Researcher: The target is an alpha/beta hydrolase from Flavobacterium oreochromis, possibly just one domain of it. The site combines a strand running through its phenylalanine and proline residues, nearby loops and a helix. The binder is a nanobody, numbered sequentially along its chain.

Target sequence: MSSSLPKDYKFNFEIPLEEKFIPSFDGAVQHGLLFKVSKPKGIIFYLHGNAGNVLTWGGISKFYCSLGYDLFILDYRSFGKSDGVIQGEEQMLKDIEIVYNSVSKSYEKKI

Starting nanobody: DVQLVESGGGLVQAGGSLGLSCAASGTIFEVFVMGWYRQAPGKQREMVATSTDESTPYYADSAKGRFTISRDNAKNTVYLQMNSLKPEDTAVYYCNYILNSESTRVKKYWGQGTQVTVSS

Modelled complex:
């Protein structure tokens, strides 16, 4: 079962963050959290397990950001604030590719 | 007021080719996704192909290998090259533009459609 969030949910994590809303190939909006450090070494693109959402997983930001990286955590379609219906692997991989390229294009080092 | 105008539809024999285009009739902000959908009589509208700058194009199984989507961002124009056409490709073809947005709501624009008829 996916774990959705109200669209107006306000996150209160220790690390400063930006919410990102990125339309996928079919117009379904994918949501994620971009945790930011000063002078990041690069960005970590984090794909969480198939339970929970960015609220559940956001606590990992303290660890990864302490290593000097920005951290982006993606909610797959139908998770958290993300729209759409999961219909298969090809669809989800396309979502991930679009969001990854959109979020990471300004960074030199991408993990 | 933005209007999307499709062109290039028509009648073609099975095995033939046809190129569609779609342009905006006004000034719009950055278009994130440009796409083609189709609707045959008595059927639901279905996605054919979409294009974004962030990924390679997406194609429905029925279009893979035969259709090619491309876009010209400077002209806000999207194209669909259809090869090896079959009678089952007969439909009204619609273009669809989806704007980039910083919120859960995205603006979508639809064209009025262009008829493609493939005779056997």
């Amino acid at each position: 079962m996916s774990s959705s969030l109200p669209k107006d949910y306000k996150f209160n994590f220790e690390i400063p963050l930006e919410e990102k809303f990125i339309p996928s190939f079919d117009g379904a909006v994918q949501h994620g959290l971009l945790f930011k450090v000063s002078k990041p070494k690069g960005i970590i693109f984090y794909l969480h397990g198939n339970a929970g959402n960015v609220l559940t997983w956001g606590g990992i930001s303290k660890f990864y950001c302490s290593l000097g990286y920005d951290l982006f955590i993606l909610d797959y379609r139908s998770f958290g604030k993300s729209d759409g219906v999961i219909q298969g692997e090809e669809q989800m991989l396309k979502d991930i590719e679009i969001v990854y390229n959109s979020v990471s294009k300004s960074y030199e080092k991408k993990i | 007021d933005v209007q999307l105008v499709e062109s290039g539809g028509g009648l073609v024999q099975a095995g033939g080719s046809l190129g569609l285009s779609c342009a905006a009739s006004g000034t719009i902000f950055e278009v994130f996704v440009m796409g083609w959908y189709r609707q045959a009589p008595g059927k639901q509208r279905e996605m054919v192909a979409t294009s974004t700058d962030e990924s390679t194009p997406y194609y429905a199984d029925s279009a893979k290998g035969r259709f090619t989507i491309s876009r010209d961002n400077a002209k806000n124009t999207v194209y669909l090259q259809m090869n090896s056409l079959k009678p089952e490709d007969t439909a009204v073809y619609y273009c669809n533009y989806i704007l980039n947005s910083e919120s859960t709501r995205v603006k979508k624009y639809w064209g009025q459609g262009t008829q493609v008829t493939v005779s056997s």

Modeller: All structures and binding effects here are computed, not measured. At the start, the nanobody's CDR2 lies against the target's helix, from Lys94 to Lys105, and its Phe25 loop. CDR1 and CDR3 reach the target's strand around Phe21 and Pro23.

Researcher: What does Thr52Tyr/Glu54His do in CDR2?

Modeller: It comes out behind the starting design in the prediction, with no reliable pose. Binder Thr52 originally rests on target Ile98, while Glu54 lies along the helix, hydrogen-bonds to Asn101 through its backbone and forms a salt bridge with Lys105. Histidine gives up the negative charge and tyrosine adds bulk, so either could be responsible.

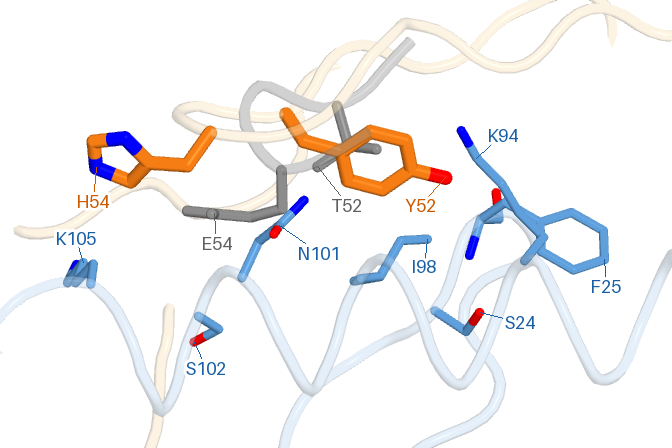
Thr52Tyr/Glu54His near target Ile98, Asn101 and Lys105, with old side chains gray, new ones orange and target residues blue. Only one of the repeated predictions is pictured each time, with dashes for its possible hydrogen bonds; a bond that most other predictions lack is treated as absent in the text.

Researcher: And Phe32Ala, in CDR1?

Modeller: This is predicted to improve binding and becomes the running best. The phenylalanine touches target Ile22, Pro23 and Ile98; alanine keeps only Pro23, and binder Val106 loses its contact with that proline. Perhaps the ring is too bulky between strand and helix, though the contacts alone don't explain the gain.

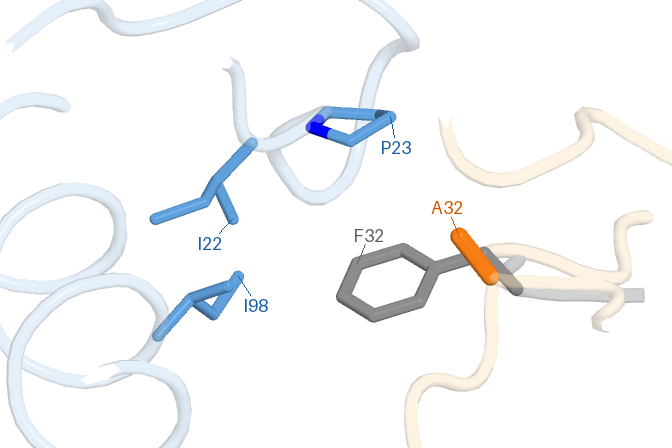
Phe32Ala beside target Ile22, Pro23 and Ile98.

Researcher: How does Val33Leu/Thr56Arg/Ser103Gly fare?

Modeller: It falls far behind the running best in the prediction. Leucine in CDR1 packs against target Pro23, which valine only grazes, but arginine in CDR2 loses threonine's hydrogen bonds to target Lys94. Glycine in CDR3 gives up a faint touch on target Phe21 and Val29. The nanobody shifts, and its Ser55 stops bonding to the helix. No single change can be blamed from this variant.

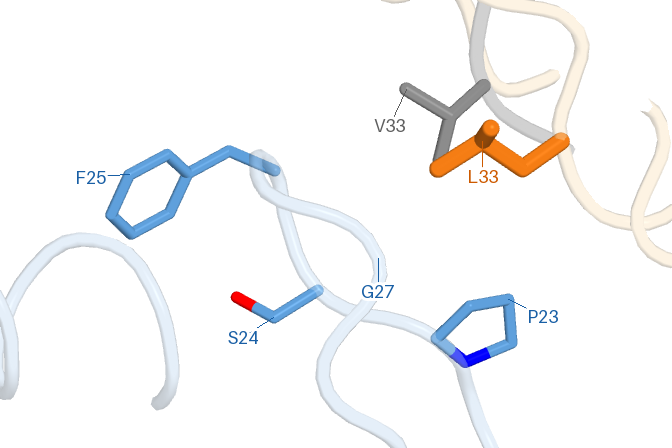
Val33Leu near target Pro23, Ser24, Phe25 and Gly27.

Researcher: What about Pro57Thr in CDR2?

Modeller: The change is predicted to impair binding. Proline only brushes target Lys94, and threonine makes no lasting contact. Binder Tyr58 gains contacts on the helix, but Glu54 loses its hold on target Ile98 and Asn101. Proline restricts the backbone, so it may serve to keep CDR2 in shape.

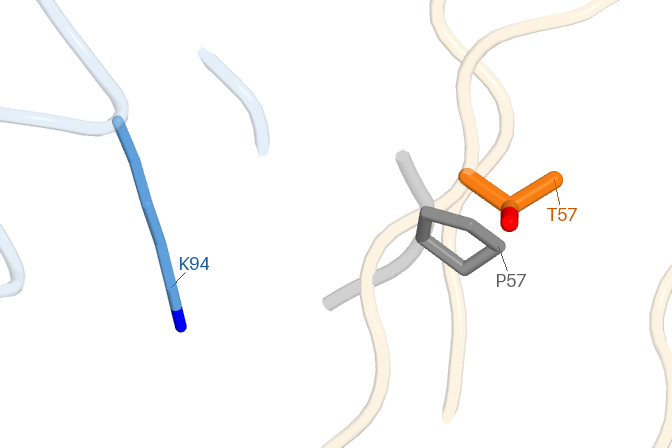
Pro57Thr near target Lys94.

Researcher: What happens with Val33Leu/Ser103Gly, leaving Thr56 in place?

Modeller: That puts it far behind in the prediction. Leucine again meets target Pro23, glycine has no steady partner, and the pose moves, pulling binder Thr50 off target Phe25 and Met47 off Asp26. So the setback doesn't require the arginine. Glycine might make CDR3 too flexible, but it isn't separated from the leucine here.

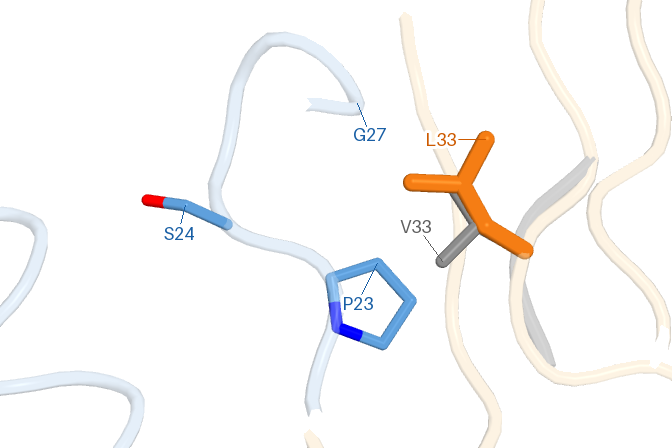
Val33Leu near target Pro23, Ser24 and Gly27, with the old binder laid onto the new pose.

Researcher: And Glu30Asn/Thr104Tyr?

Modeller: The pair comes out ahead in the prediction and is carried forward with Ala32. Neither residue at CDR1 position 30 holds a steady target contact. In CDR3, tyrosine keeps threonine's packing on target Lys7 and Phe21 and extends it to Asp8, while Ser55 loses some packing on target Glu97. A broad ring plausibly bridges that loop and strand better, although the asparagine could contribute too.

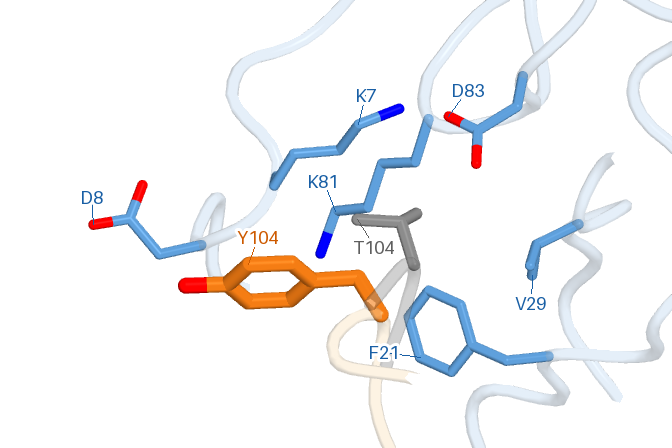
Thr104Tyr among target Lys7, Asp8, Phe21 and Val29.

Researcher: What does Thr56Arg do alone?

Modeller: It comes out about level in the prediction, so the running best keeps threonine. The backbone hydrogen bond to target Lys94 survives, while the side-chain bond goes. Elsewhere, binder Met47 picks up target Phe25 and binder Ile98 picks up Gly27. Threonine's hydroxyl appears dispensable here.

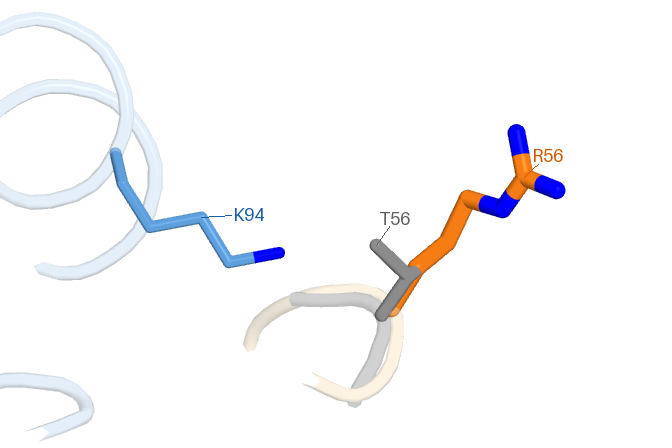
Thr56Arg beside target Lys94.

Researcher: How about Glu54Gln/Ser55Glu in CDR2?

Modeller: Predicted binding is severely impaired, and no trustworthy pose emerges. Glutamine cannot keep the salt bridge to target Lys105. Binder Ser55 hydrogen-bonds to target Lys94 and Glu97 and sits against Ile98, so a glutamate there would bring a longer, negative side chain next to another acid. Both are plausible costs, but the variant doesn't separate them.

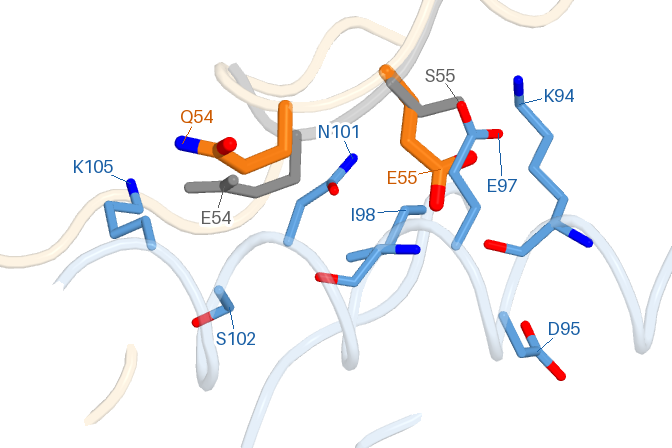
Glu54Gln/Ser55Glu by target Lys94, Glu97, Ile98 and Lys105, with the variant laid onto the earlier design's pose.

Researcher: Where does Val33Leu/Thr56Arg/Leu99Thr land?

Modeller: Ahead in the prediction, and all three changes join the running best. Leucine reaches target Phe25 as well as Pro23, a good match for a longer hydrophobic side chain. Arginine sits near target Lys94, an unfavorable pairing of positive charges, and binder Thr52 leaves target Ile98. Thr99 in CDR3 only skims target Phe21 and Pro23, but nearby Ser101 gains a backbone-to-backbone hydrogen bond with Phe21. Binder Glu102 also approaches the similarly charged target Glu18.

The smaller residue at 99 may let CDR3 settle against the strand, though credit belongs to the combination. Since Leu33 is accommodated here, Ser103Gly becomes the likelier culprit in the earlier variants containing both.

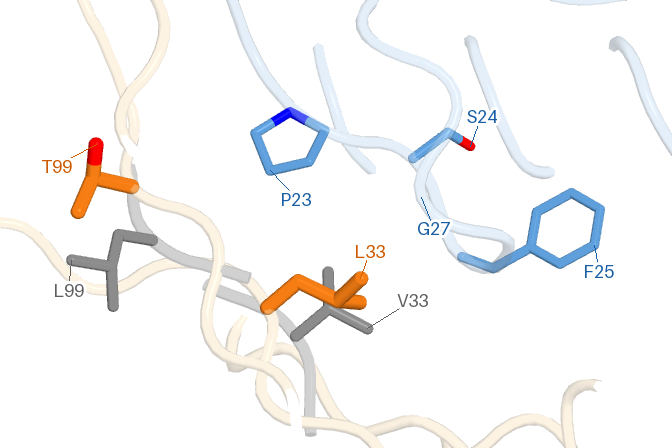
Val33Leu and Leu99Thr near target Pro23, Ser24, Phe25 and Gly27.

Researcher: What is the effect of Ser101Lys in CDR3?

Modeller: It is predicted to impair binding sharply. Serine's backbone bond to target Phe21 disappears, and lysine finds no stable contact. Binder Asn100 bonds to that backbone instead, but Leu33 loses target Phe25, and Ser55 loses Glu97 and Ile98. A long side chain may disturb the loop's fit even when the original bond uses only backbone atoms.

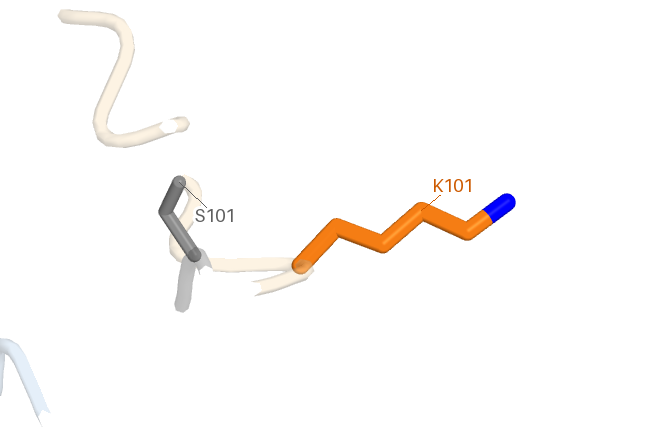
Ser101Lys with the old binder laid onto the new pose and no target residue close enough to be drawn.

Researcher: And Tyr104His?

Modeller: The prediction places it far behind. Histidine still touches target Phe21 but no longer reaches Lys7 or Asp8. The binder also loses Ser101's backbone bond, Leu33's packing on target Phe25 and Ser55's bond to Glu97. The smaller, more polar ring seems unable to cover the same surface.

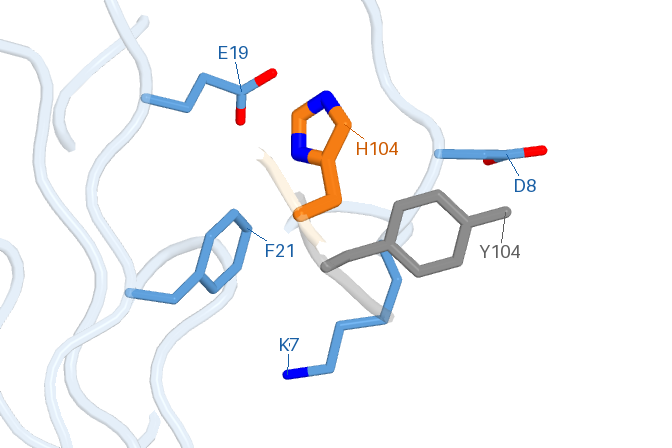
Tyr104His near target Lys7, Asp8, Glu19 and Phe21.

Researcher: What comes of Leu33Arg/Tyr58Asn/Tyr104Ala?

Modeller: A large impairment of predicted binding, with the pose left uncertain. In the running best, Leu33 covers target Pro23 and Phe25, Tyr58 in CDR2 also leans on Phe25, and Tyr104 spans Lys7, Asp8 and Phe21. The variant puts a charge at a hydrophobic patch and removes both aromatic rings, so the damage could come from any of them.

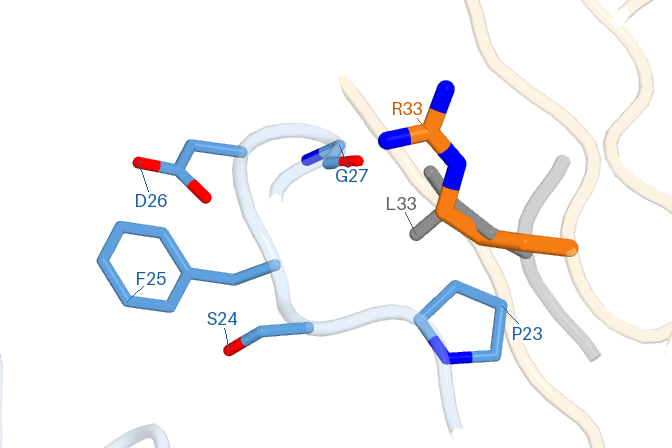
Leu33Arg beside the target stretch from Pro23 to Gly27.

Researcher: How does Asn100Ile behave in CDR3?

Modeller: It trails by a wide margin in the prediction. Isoleucine packs on target Phe21 and Pro23, which asparagine only lightly touches, and binder Tyr58 gains helix contacts. However, Leu33 loses target Phe25, Met47 loses Asp26 and Glu54 loses its bond to Asn101. The branched side chain may gain local packing at the expense of the overall fit.

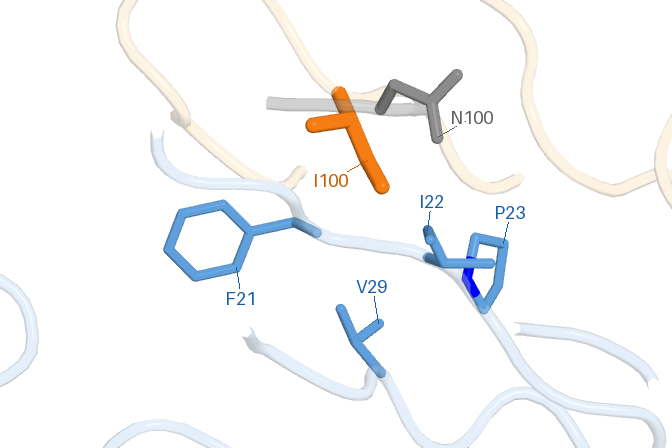
Asn100Ile near target Phe21, Ile22, Pro23 and Val29, with the old binder laid onto the new pose.

Researcher: What about Leu33Val/Tyr104Glu?

Modeller: Together they are predicted to impair binding greatly. Valine merely grazes target Pro23 and Phe25. Glutamate retains target Phe21 but loses Lys7 and Asp8, and its charge may sit poorly near that aspartate. Binder Ser101's backbone bond and Glu102's salt bridge to target Lys20 also go. Both changes reduce packing, and their shares are unknown.

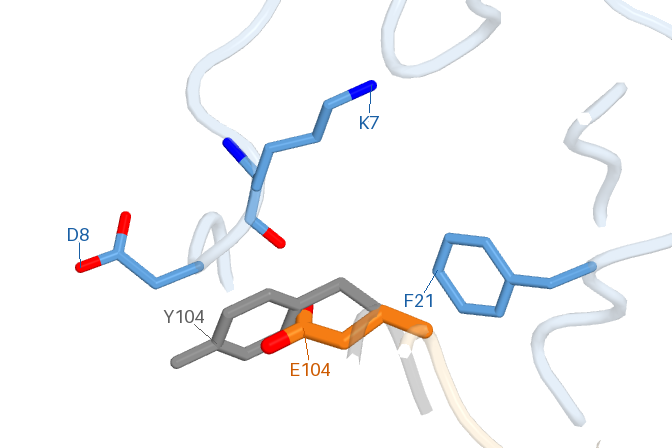
Tyr104Glu near target Lys7, Asp8 and Phe21.

Researcher: And Ser101Tyr?

Modeller: This ends up far behind in the prediction. As with lysine, the new residue has no steady target contact, binder Asn100 takes over the bond to target Phe21, and Leu33 and Ser55 lose contacts. Such different side chains giving the same pattern suggests that size matters more here than charge.

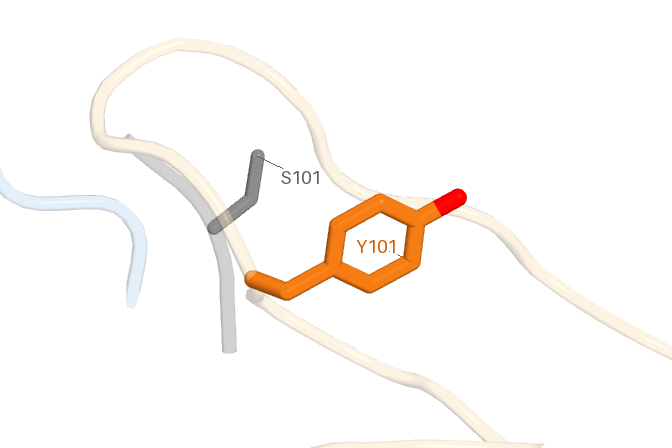
Ser101Tyr with the old binder laid onto the new pose and no target residue near enough to be drawn.

Researcher: What does Thr50Ile do in CDR2?

Modeller: It is predicted to impair binding heavily, and no dependable pose is found. Threonine both packs on target Phe25 and hydrogen-bonds to its backbone. Isoleucine is larger and has no hydroxyl, so it probably crowds the spot and leaves a backbone group without a partner.

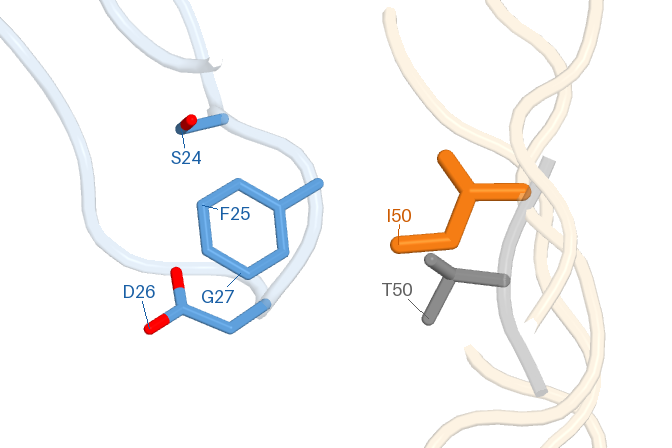
Thr50Ile near target Ser24, Phe25, Asp26 and Gly27.

Researcher: Which design is best overall?

Modeller: The one carrying Glu30Asn/Phe32Ala/Val33Leu/Thr56Arg/Leu99Thr/Thr104Tyr. It comes out far ahead of the start in the prediction, with a confidently modelled interface.

Its sequence is: DVQLVESGGGLVQAGGSLGLSCAASGTIFNVALMGWYRQAPGKQREMVATSTDESRPYYADSAKGRFTISRDNAKNTVYLQMNSLKPEDTAVYYCNYITNSESYRVKKYWGQGTQVTVSS

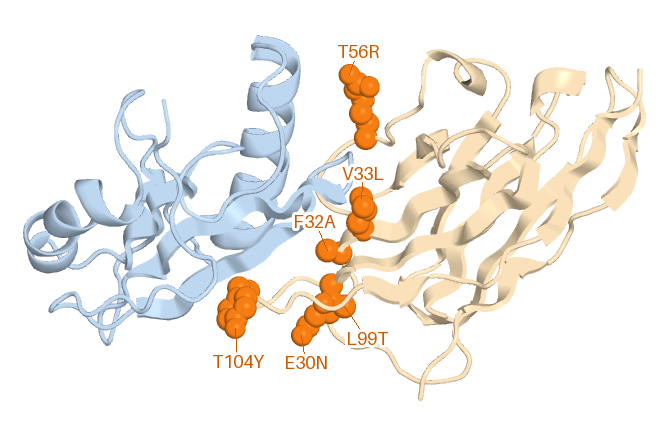
The whole final complex, with the target pale blue, the binder pale orange and side chains that differ from the start as orange spheres.

Researcher: So what does this target want from a binder?

Modeller: Around target Pro23 and Phe25, the predictions favor a small residue at binder position 32, hydrophobic Leu33, aromatic Tyr58 and a compact hydrogen-bonding Thr50. Along the helix, they favor keeping acidic Glu54 opposite target Lys105 and small, polar Ser55 by Glu97, with Pro57 supporting the loop. Position 56 accepts threonine or arginine.

In CDR3, they favor small Ser101 bonding to the backbone of target Phe21 and a large ring at 104 reaching Lys7 and Asp8, with Glu102 paired to target Lys20. They argue against bulk at 101, isoleucine at 50 or 100, histidine at 104 and probably glycine at 103. Extra local packing tends not to pay in these predictions when it costs established contacts across the rest of the site.